The site on this RICIN domain-containing protein from Kitasatospora posed a problem of mixed chemistry. A binder had to cover aromatic and aliphatic side chains while accommodating the charged groups and exposed backbone beside them.

Target sequence: MPLPLRSGPLRRLAALGTGAAAVGALLLTTAPPAAADRGSDFACDPVDYRIKSSAKPFPNELFLTVALSSWNHGSVIQYQWNAESNQKWKLCRKPLSNGTEQVVFRDTWRQWCLAVDRAGTANGVWLLTVGCDDNWVPDEQKFTLTKLANTNYVAIRAVHSGKWLAAEHYDSNGSQIVQSGAPDLYTLELA

Starting binder, a 65-residue minibinder: MEKSRNYDGIYHFTKNGKIYYFELKDGVFTIVAAFDTEESEFVSMSEEEVEEMRKYAEKKYLESQ

Predicted complex (target, then binder):
Amino acid sequence: MPLPLRSGPLRRLAALGTGAAAVGALLLTTAPPAAADRGSDFACDPVDYRIKSSAKPFPNELFLTVALSSWNHGSVIQYQWNAESNQKWKLCRKPLSNGTEQVVFRDTWRQWCLAVDRAGTANGVWLLTVGCDDNWVPDEQKFTLTKLANTNYVAIRAVHSGKWLAAEHYDSNGSQIVQSGAPDLYTLELA
Amino acid sequence: MEKSRNYDGIYHFTKNGKIYYFELKDGVFTIVAAFDTEESEFVSMSEEEVEEMRKYAEKKYLESQ
Repeated sequence: MPLPLRSGPLRRLAALGTGAAAVGALLLTTAPPAAADRGSDFACDPVDYRIKSSAKPFPNELFLTVALSSWNHGSVIQYQWNAESNQKWKLCRKPLSNGTEQVVFRDTWRQWCLAVDRAGTANGVWLLTVGCDDNWVPDEQKFTLTKLANTNYVAIRAVHSGKWLAAEHYDSNGSQIVQSGAPDLYTLELA
Repeated sequence: MEKSRNYDGIYHFTKNGKIYYFELKDGVFTIVAAFDTEESEFVSMSEEEVEEMRKYAEKKYLESQ
């Protein structure tokens, strides 16, 4: 959540007492500005994952994939498994004080970060991968996972918009992955 | 209920403004989540709601056979 205002400047509080009222100066140091998230705030799991859609059963399962075609290059689609690096992901996690966590996904093809295109907030905005910035992790590259209790299924939510990852065309091989008002369900599997 | 092959897996249906997710496993129907479409959030369910929707899921599945 962005702060609406910057922290106020350092204010010097004087507490003086003269004979009766020599007040010592109460010095307030400025609190450091709240640090933006850095890449190093996220700890990557030591394994690679594939992200499987629940839309189709074995043997026609679909997996989140960085597209290689010229017209949608670098966007994220769901696609049949071919075991290439553009279908594998690192999950890097930052725990929050409320007991939840934020996740950054990095493709293993280019080591680029999953993002909602240009931080758009509308339904239908594409997911793609972009170069990660170790000094600044923007909210459209942060996601939360909601695990459905007593299952291995998760829904994936973009932090900046509150929208959910879903295929534009639910069970189609090659469908773009977009943000949506309702989630698709995924399982995270060792790749 | 979304039409699919008749086998184990996770399914969903929309009813009363919510998406209900259920798992079919070894012939057992289990409601695993409810999603409020207006709020765009997962919501809790009472035991009564879970049982009602489990019965509904089973009925619709059997009607699709």

Nothing was measured in the lab: all structures and outcomes were computed.

In the starting model, the binder's strands lay against strands and loops of the target. Binder F35 and F42 flanked target W164 and P183, binder S40 and E41 made polar contacts nearby, and binder I10 met target Y153 and L185.

## Step 1: R5F+Y7R

Put simply, R5F+Y7R left the binder predicted to stick about as tightly as before. Binder loop position 5 had no lasting target contact as either residue. Y7 had rested against target P57, and arginine gave that up, suggesting that the contact contributed little. Neither mutation was kept.

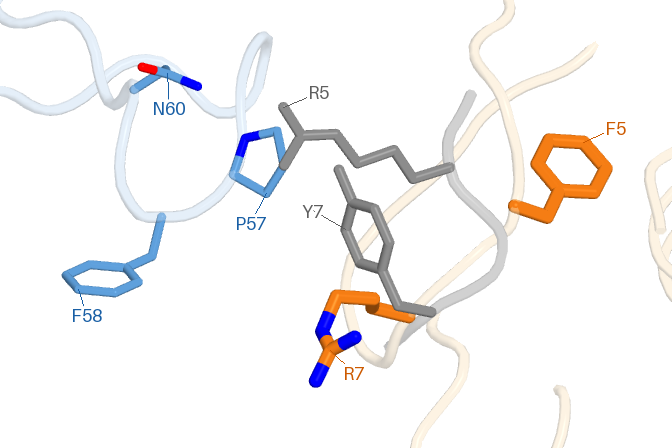
Y7R and R5F near target P57, F58 and N60, with old side chains gray, new ones orange and target residues blue. These views use one predicted model apiece and draw its polar contacts as dashes; some don't hold up in repeat predictions, and the text doesn't count them.

## Step 2: I10Q+F42W

What I10Q+F42W did to predicted binding was weaken it greatly. Binder F42, on the fourth strand, had sat among target T146, L148, A155, W164 and P183, and the mutant could not be placed reliably. Tryptophan may have crowded that pocket, or polar glutamine may have poorly replaced I10 on the first strand. The pair was dropped.

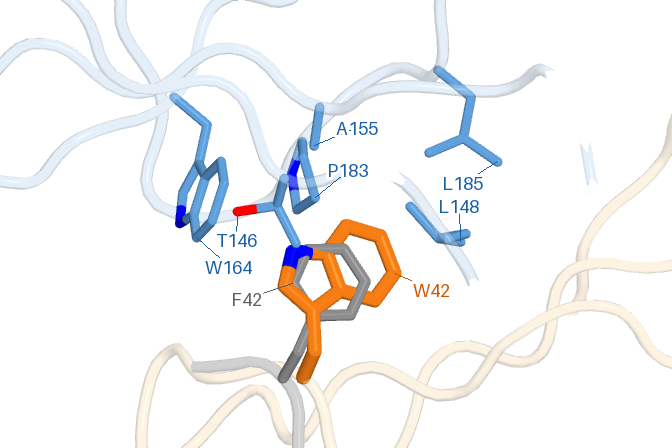
F42W with target T146, L148, A155, W164, P183 and L185.

## Step 3: F35K

Predicted affinity after F35K stood far below that of the best design so far, still the starting sequence. Binder F35, on the third strand, had covered target W164, G181, A182 and P183. With lysine, no dependable complex emerged, probably because a flexible, charged chain was a poor substitute for a flat ring on this largely nonpolar patch.

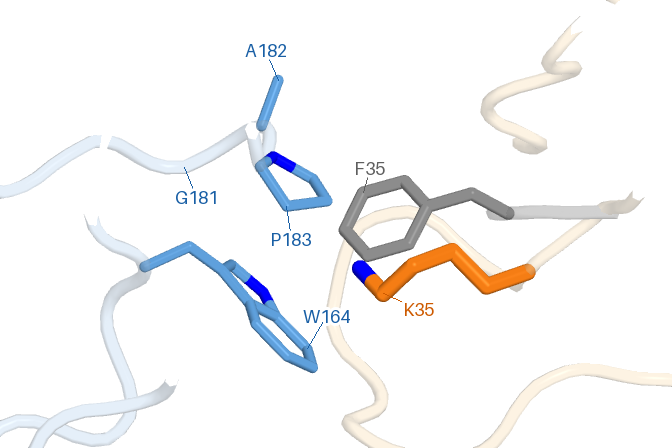
F35K with target W164, G181, A182 and P183.

## Step 4: I10F

I10F left the modelled grip essentially unchanged and was not kept. The ring retained isoleucine's contacts with target Y153 and L185 and also reached S54. Binder E23 and V32 picked up target Y153 and binder F42 reached L185, while V32 left target T151. The position evidently had room for a larger hydrophobic residue, but the added contacts brought no clear benefit.

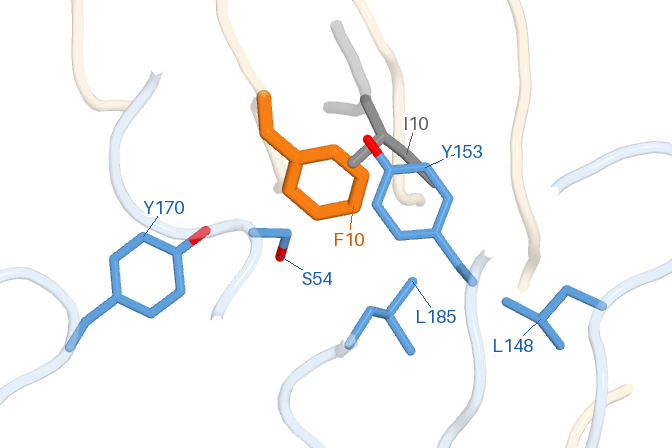
I10F with target S54, L148, Y153, Y170 and L185.

## Step 5: Y21F+F42Y

The effect of Y21F+F42Y on computed binding was a severe weakening, and both were discarded. Binder Y21, on the second strand, had touched target L148 and L185, but the mutant's placement was too uncertain to read contacts from. One mutation removed a hydroxyl, and the other added one in the mostly nonpolar pocket around F42. Either could have been responsible.

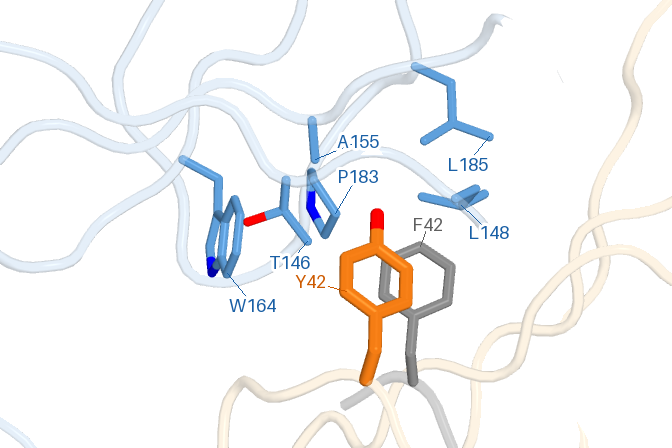
F42Y with target T146, L148, A155, W164, P183 and L185.

## Step 6: F35L+S40L

Expected affinity after F35L+S40L fell far short of the best design so far. Binder L35 still met target W164, A182 and P183 but lost G181. On the fourth strand, the S40 hydroxyl had hydrogen-bonded to target W164 and the G181 backbone. L40 could only lean on G181 and bond through its own backbone, to R157 and W164.

New contacts from binder I19 to target A182 and binder Y21 to target P183 did not compensate. The lost ring and the lost hydroxyl were both plausible causes, and the pair was rejected.

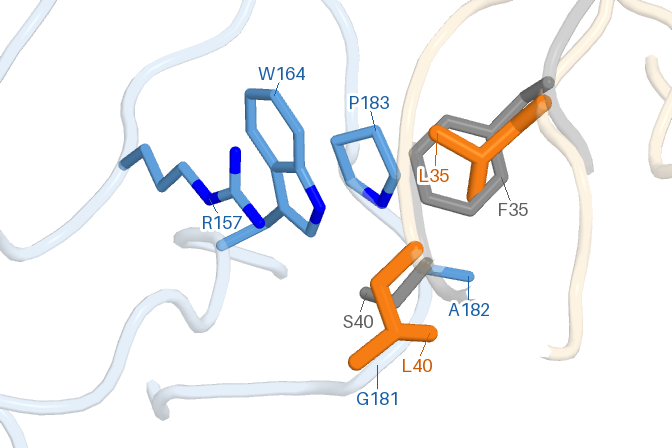
F35L and S40L with target R157, W164, G181, A182 and P183.

## Step 7: I10P+F42L

In short, I10P+F42L made the binder stick far less tightly in the prediction, and no trustworthy arrangement was found. Proline removed a backbone NH and could have distorted the binder's first strand, while leucine may have underfilled the pocket beside target L148 and W164. The effects could not be separated, and neither mutation went forward.

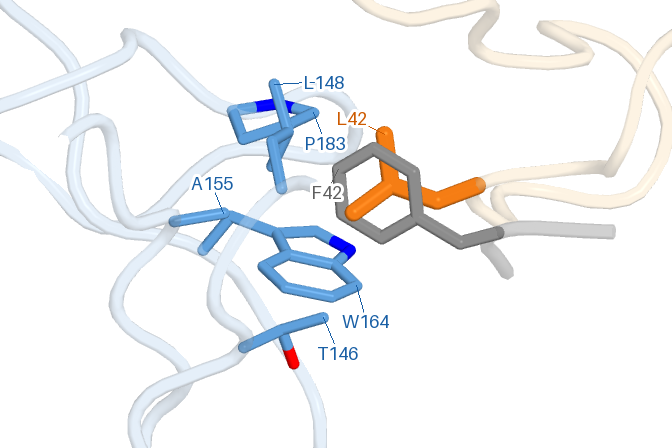
F42L with target T146, L148, A155, W164 and P183.

## Step 8: F35Q

What F35Q did to modelled binding was weaken it sharply, leaving no credible complex. Glutamine, unlike the earlier lysine, was neutral, so charge alone could not explain both results. The likelier common cause was losing the binder's hydrophobic ring against target W164 and P183. Phenylalanine stayed.

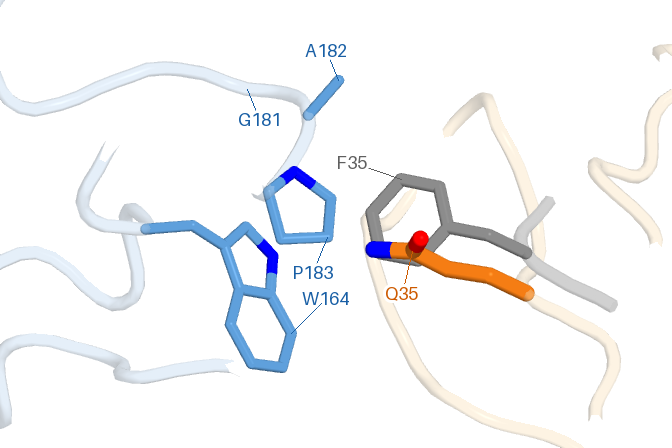
F35Q with target W164, G181, A182 and P183.

## Step 9: I10M+A33L

Predicted affinity after I10M+A33L lay far beneath that of the best design so far, and both were set aside. Binder M10 kept target Y153 and traded L185 for S54. On the third strand, L33 kept alanine's contact with target L148 and added L185, which binder F42 also reached.

However, binder F35 and S40 both lost target G181, and the S40 backbone lost its hydrogen bond to W164. Extra bulk at position 33 may have shifted the sheet, although neither mutation was tested alone.

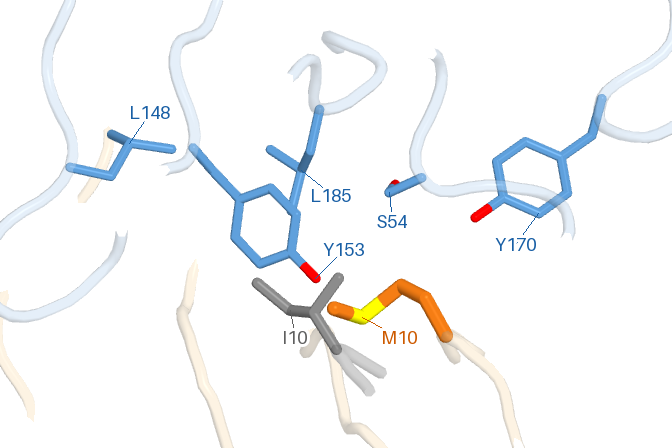
I10M with target S54, L148, Y153, Y170 and L185.

## Step 10: S40W

Put plainly, S40W gave a binder predicted to hold much more loosely, and it was not kept. Tryptophan lay against target G181 and A182, but serine's hydrogen bonds to W164 and G181 were gone. Together with the leucine variant, this suggested that a small hydrogen-bonding side chain suited the spot better than hydrophobic bulk.

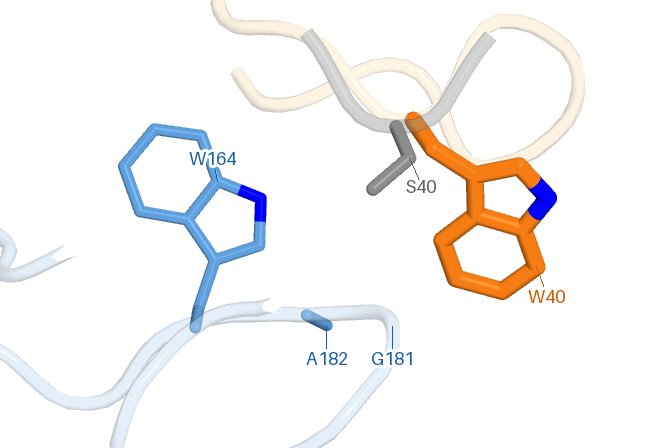
S40W with target W164, G181 and A182.

## Step 11: H12K

What H12K did to predicted binding was strengthen it. Histidine, on the binder's first strand, had only grazed target Y170. Lysine lay along that ring and formed a salt bridge with target D184, so its long hydrocarbon stem and charged tip both appeared useful.

Binder I10 also gained a backbone-to-backbone hydrogen bond with target S54, while binder V32 lost target T151 and the S40 backbone lost its bond to W164. This became the best design so far.

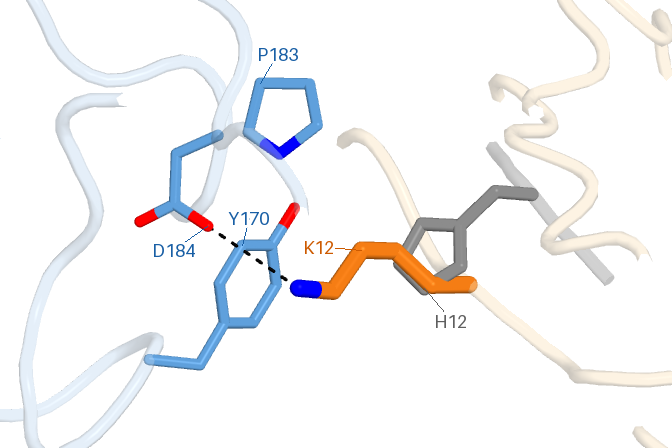
H12K with target Y170, P183 and D184.

## Step 12: I10W+Y11L

Computed affinity after I10W+Y11L stood below that of the H12K design. Binder I10 had touched target S54 and Y153, with backbone hydrogen bonds to S54 and Y170, whereas W10 merely touched S54 and A55. The binder's S40 backbone also lost a bond to target R157. Position 11 only brushed target Y170 with either residue.

Tryptophan may have been too large to let the strand sit close, though a contribution from Y11L could not be excluded. Both were dropped.

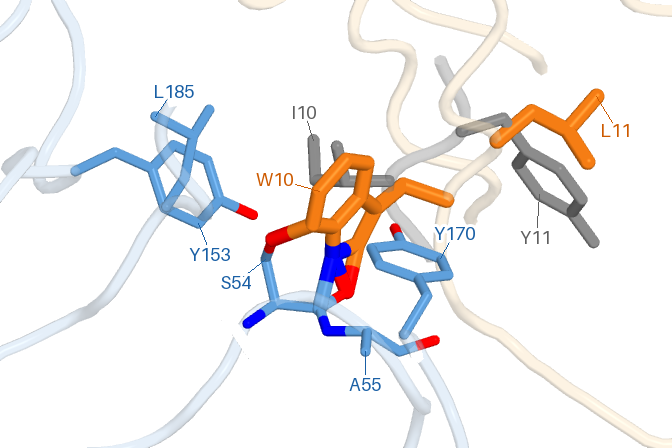
I10W and Y11L with target S54, A55, Y153, Y170 and L185.

## Step 13: F35N+E41I

F35N+E41I left the binder expected to stick far less tightly, with no reliable position on the target, and was rejected. The pair removed both the ring over target W164 and the acid that had paired with target R157. Earlier polar replacements of F35 suggested that asparagine could have been enough, so the value of the E41 salt bridge remained unresolved.

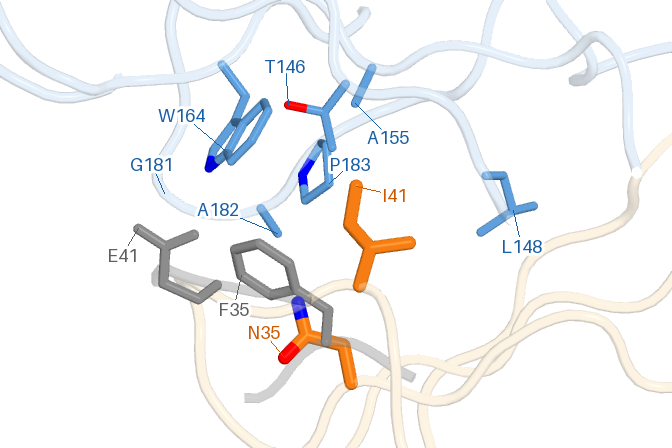
F35N and E41I with target T146, L148, A155, W164, G181, A182 and P183.

## Step 14: I10V+S64M

The effect of I10V+S64M on modelled binding was to strengthen it. Binder V10 preserved isoleucine's contacts with target S54 and Y153 and its backbone bonds to S54 and Y170. Position 64, in the binder's helix, made no persistent contact before or after.

Binder E23 and V32 gained contacts with target Y153, perhaps because valine let the sheet settle closer. Those contacts had also appeared with I10F without benefit, so they did not fully explain the result, and neither mutation could be credited alone. Both joined H12K in the best design so far.

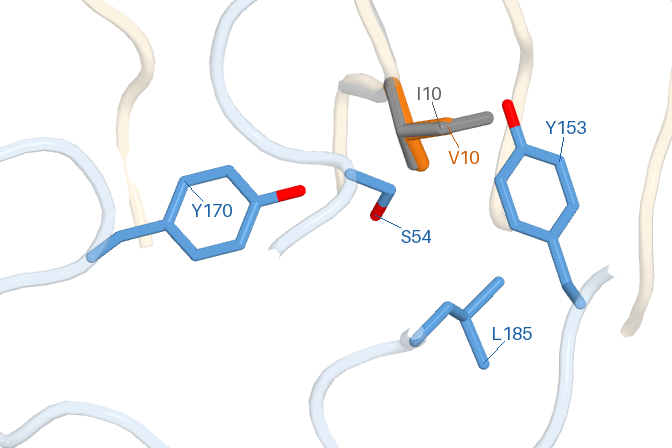
I10V with target S54, Y153, Y170 and L185.

## Step 15: T37L

Predicted affinity after T37L stood about level with that of the best design so far. Threonine in this binder loop had no stable contact, and leucine just skimmed target A182. Binder E23 stopped resting against target Y153, and binder F35 and S40 lost contacts with target G181, without evident cost. The mutation was not kept.

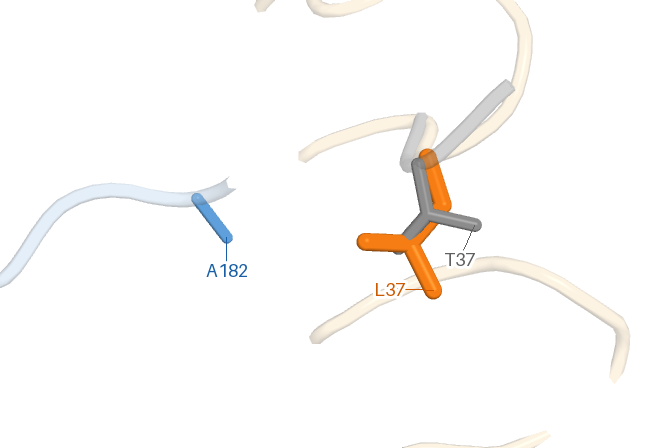
T37L with target A182.

## What the predictions favored

The best design overall carried I10V+H12K+S64M. Its interface was modelled with confidence, and it was predicted to bind better than the start.

Final sequence: MEKSRNYDGVYKFTKNGKIYYFELKDGVFTIVAAFDTEESEFVSMSEEEVEEMRKYAEKKYLEMQ

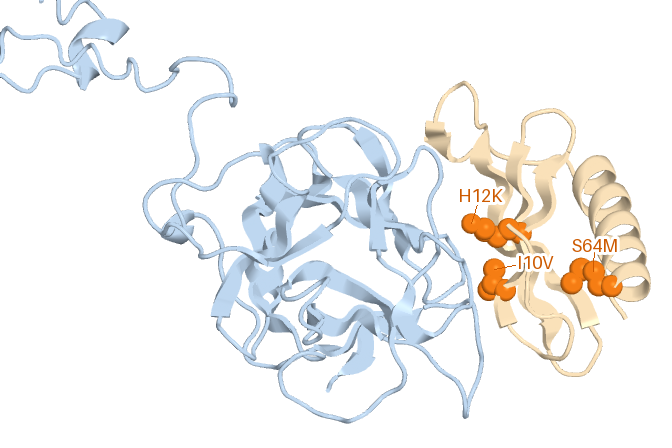
The final complex, with the target pale blue, the binder pale orange and side chains that differ from the start as orange spheres.

The predictions favored phenylalanine at binder position 35, over target W164 and the G181 to P183 loop, and a small hydrogen-bonding serine at 40 beside it. They also favored keeping F42 in the pocket around target L148, A155 and W164, although it was only ever changed alongside another residue. Binder Y21, A33 and E41 lay against target L185, L148 and R157 respectively, but none was tested alone.

On the first strand, the models preferred lysine at 12, spanning target Y170 and D184, and a hydrophobic residue at 10 that let the backbone bond to target S54 and Y170. Valine served in the best design, and phenylalanine was tolerated earlier. The clearest things to avoid were polar or charged residues at 35 and bulk at 40. Tryptophan or proline at 10 and leucine at 33 were suspect on paired evidence only, while the loop mutations at 5, 7 and 37 offered no predicted gain.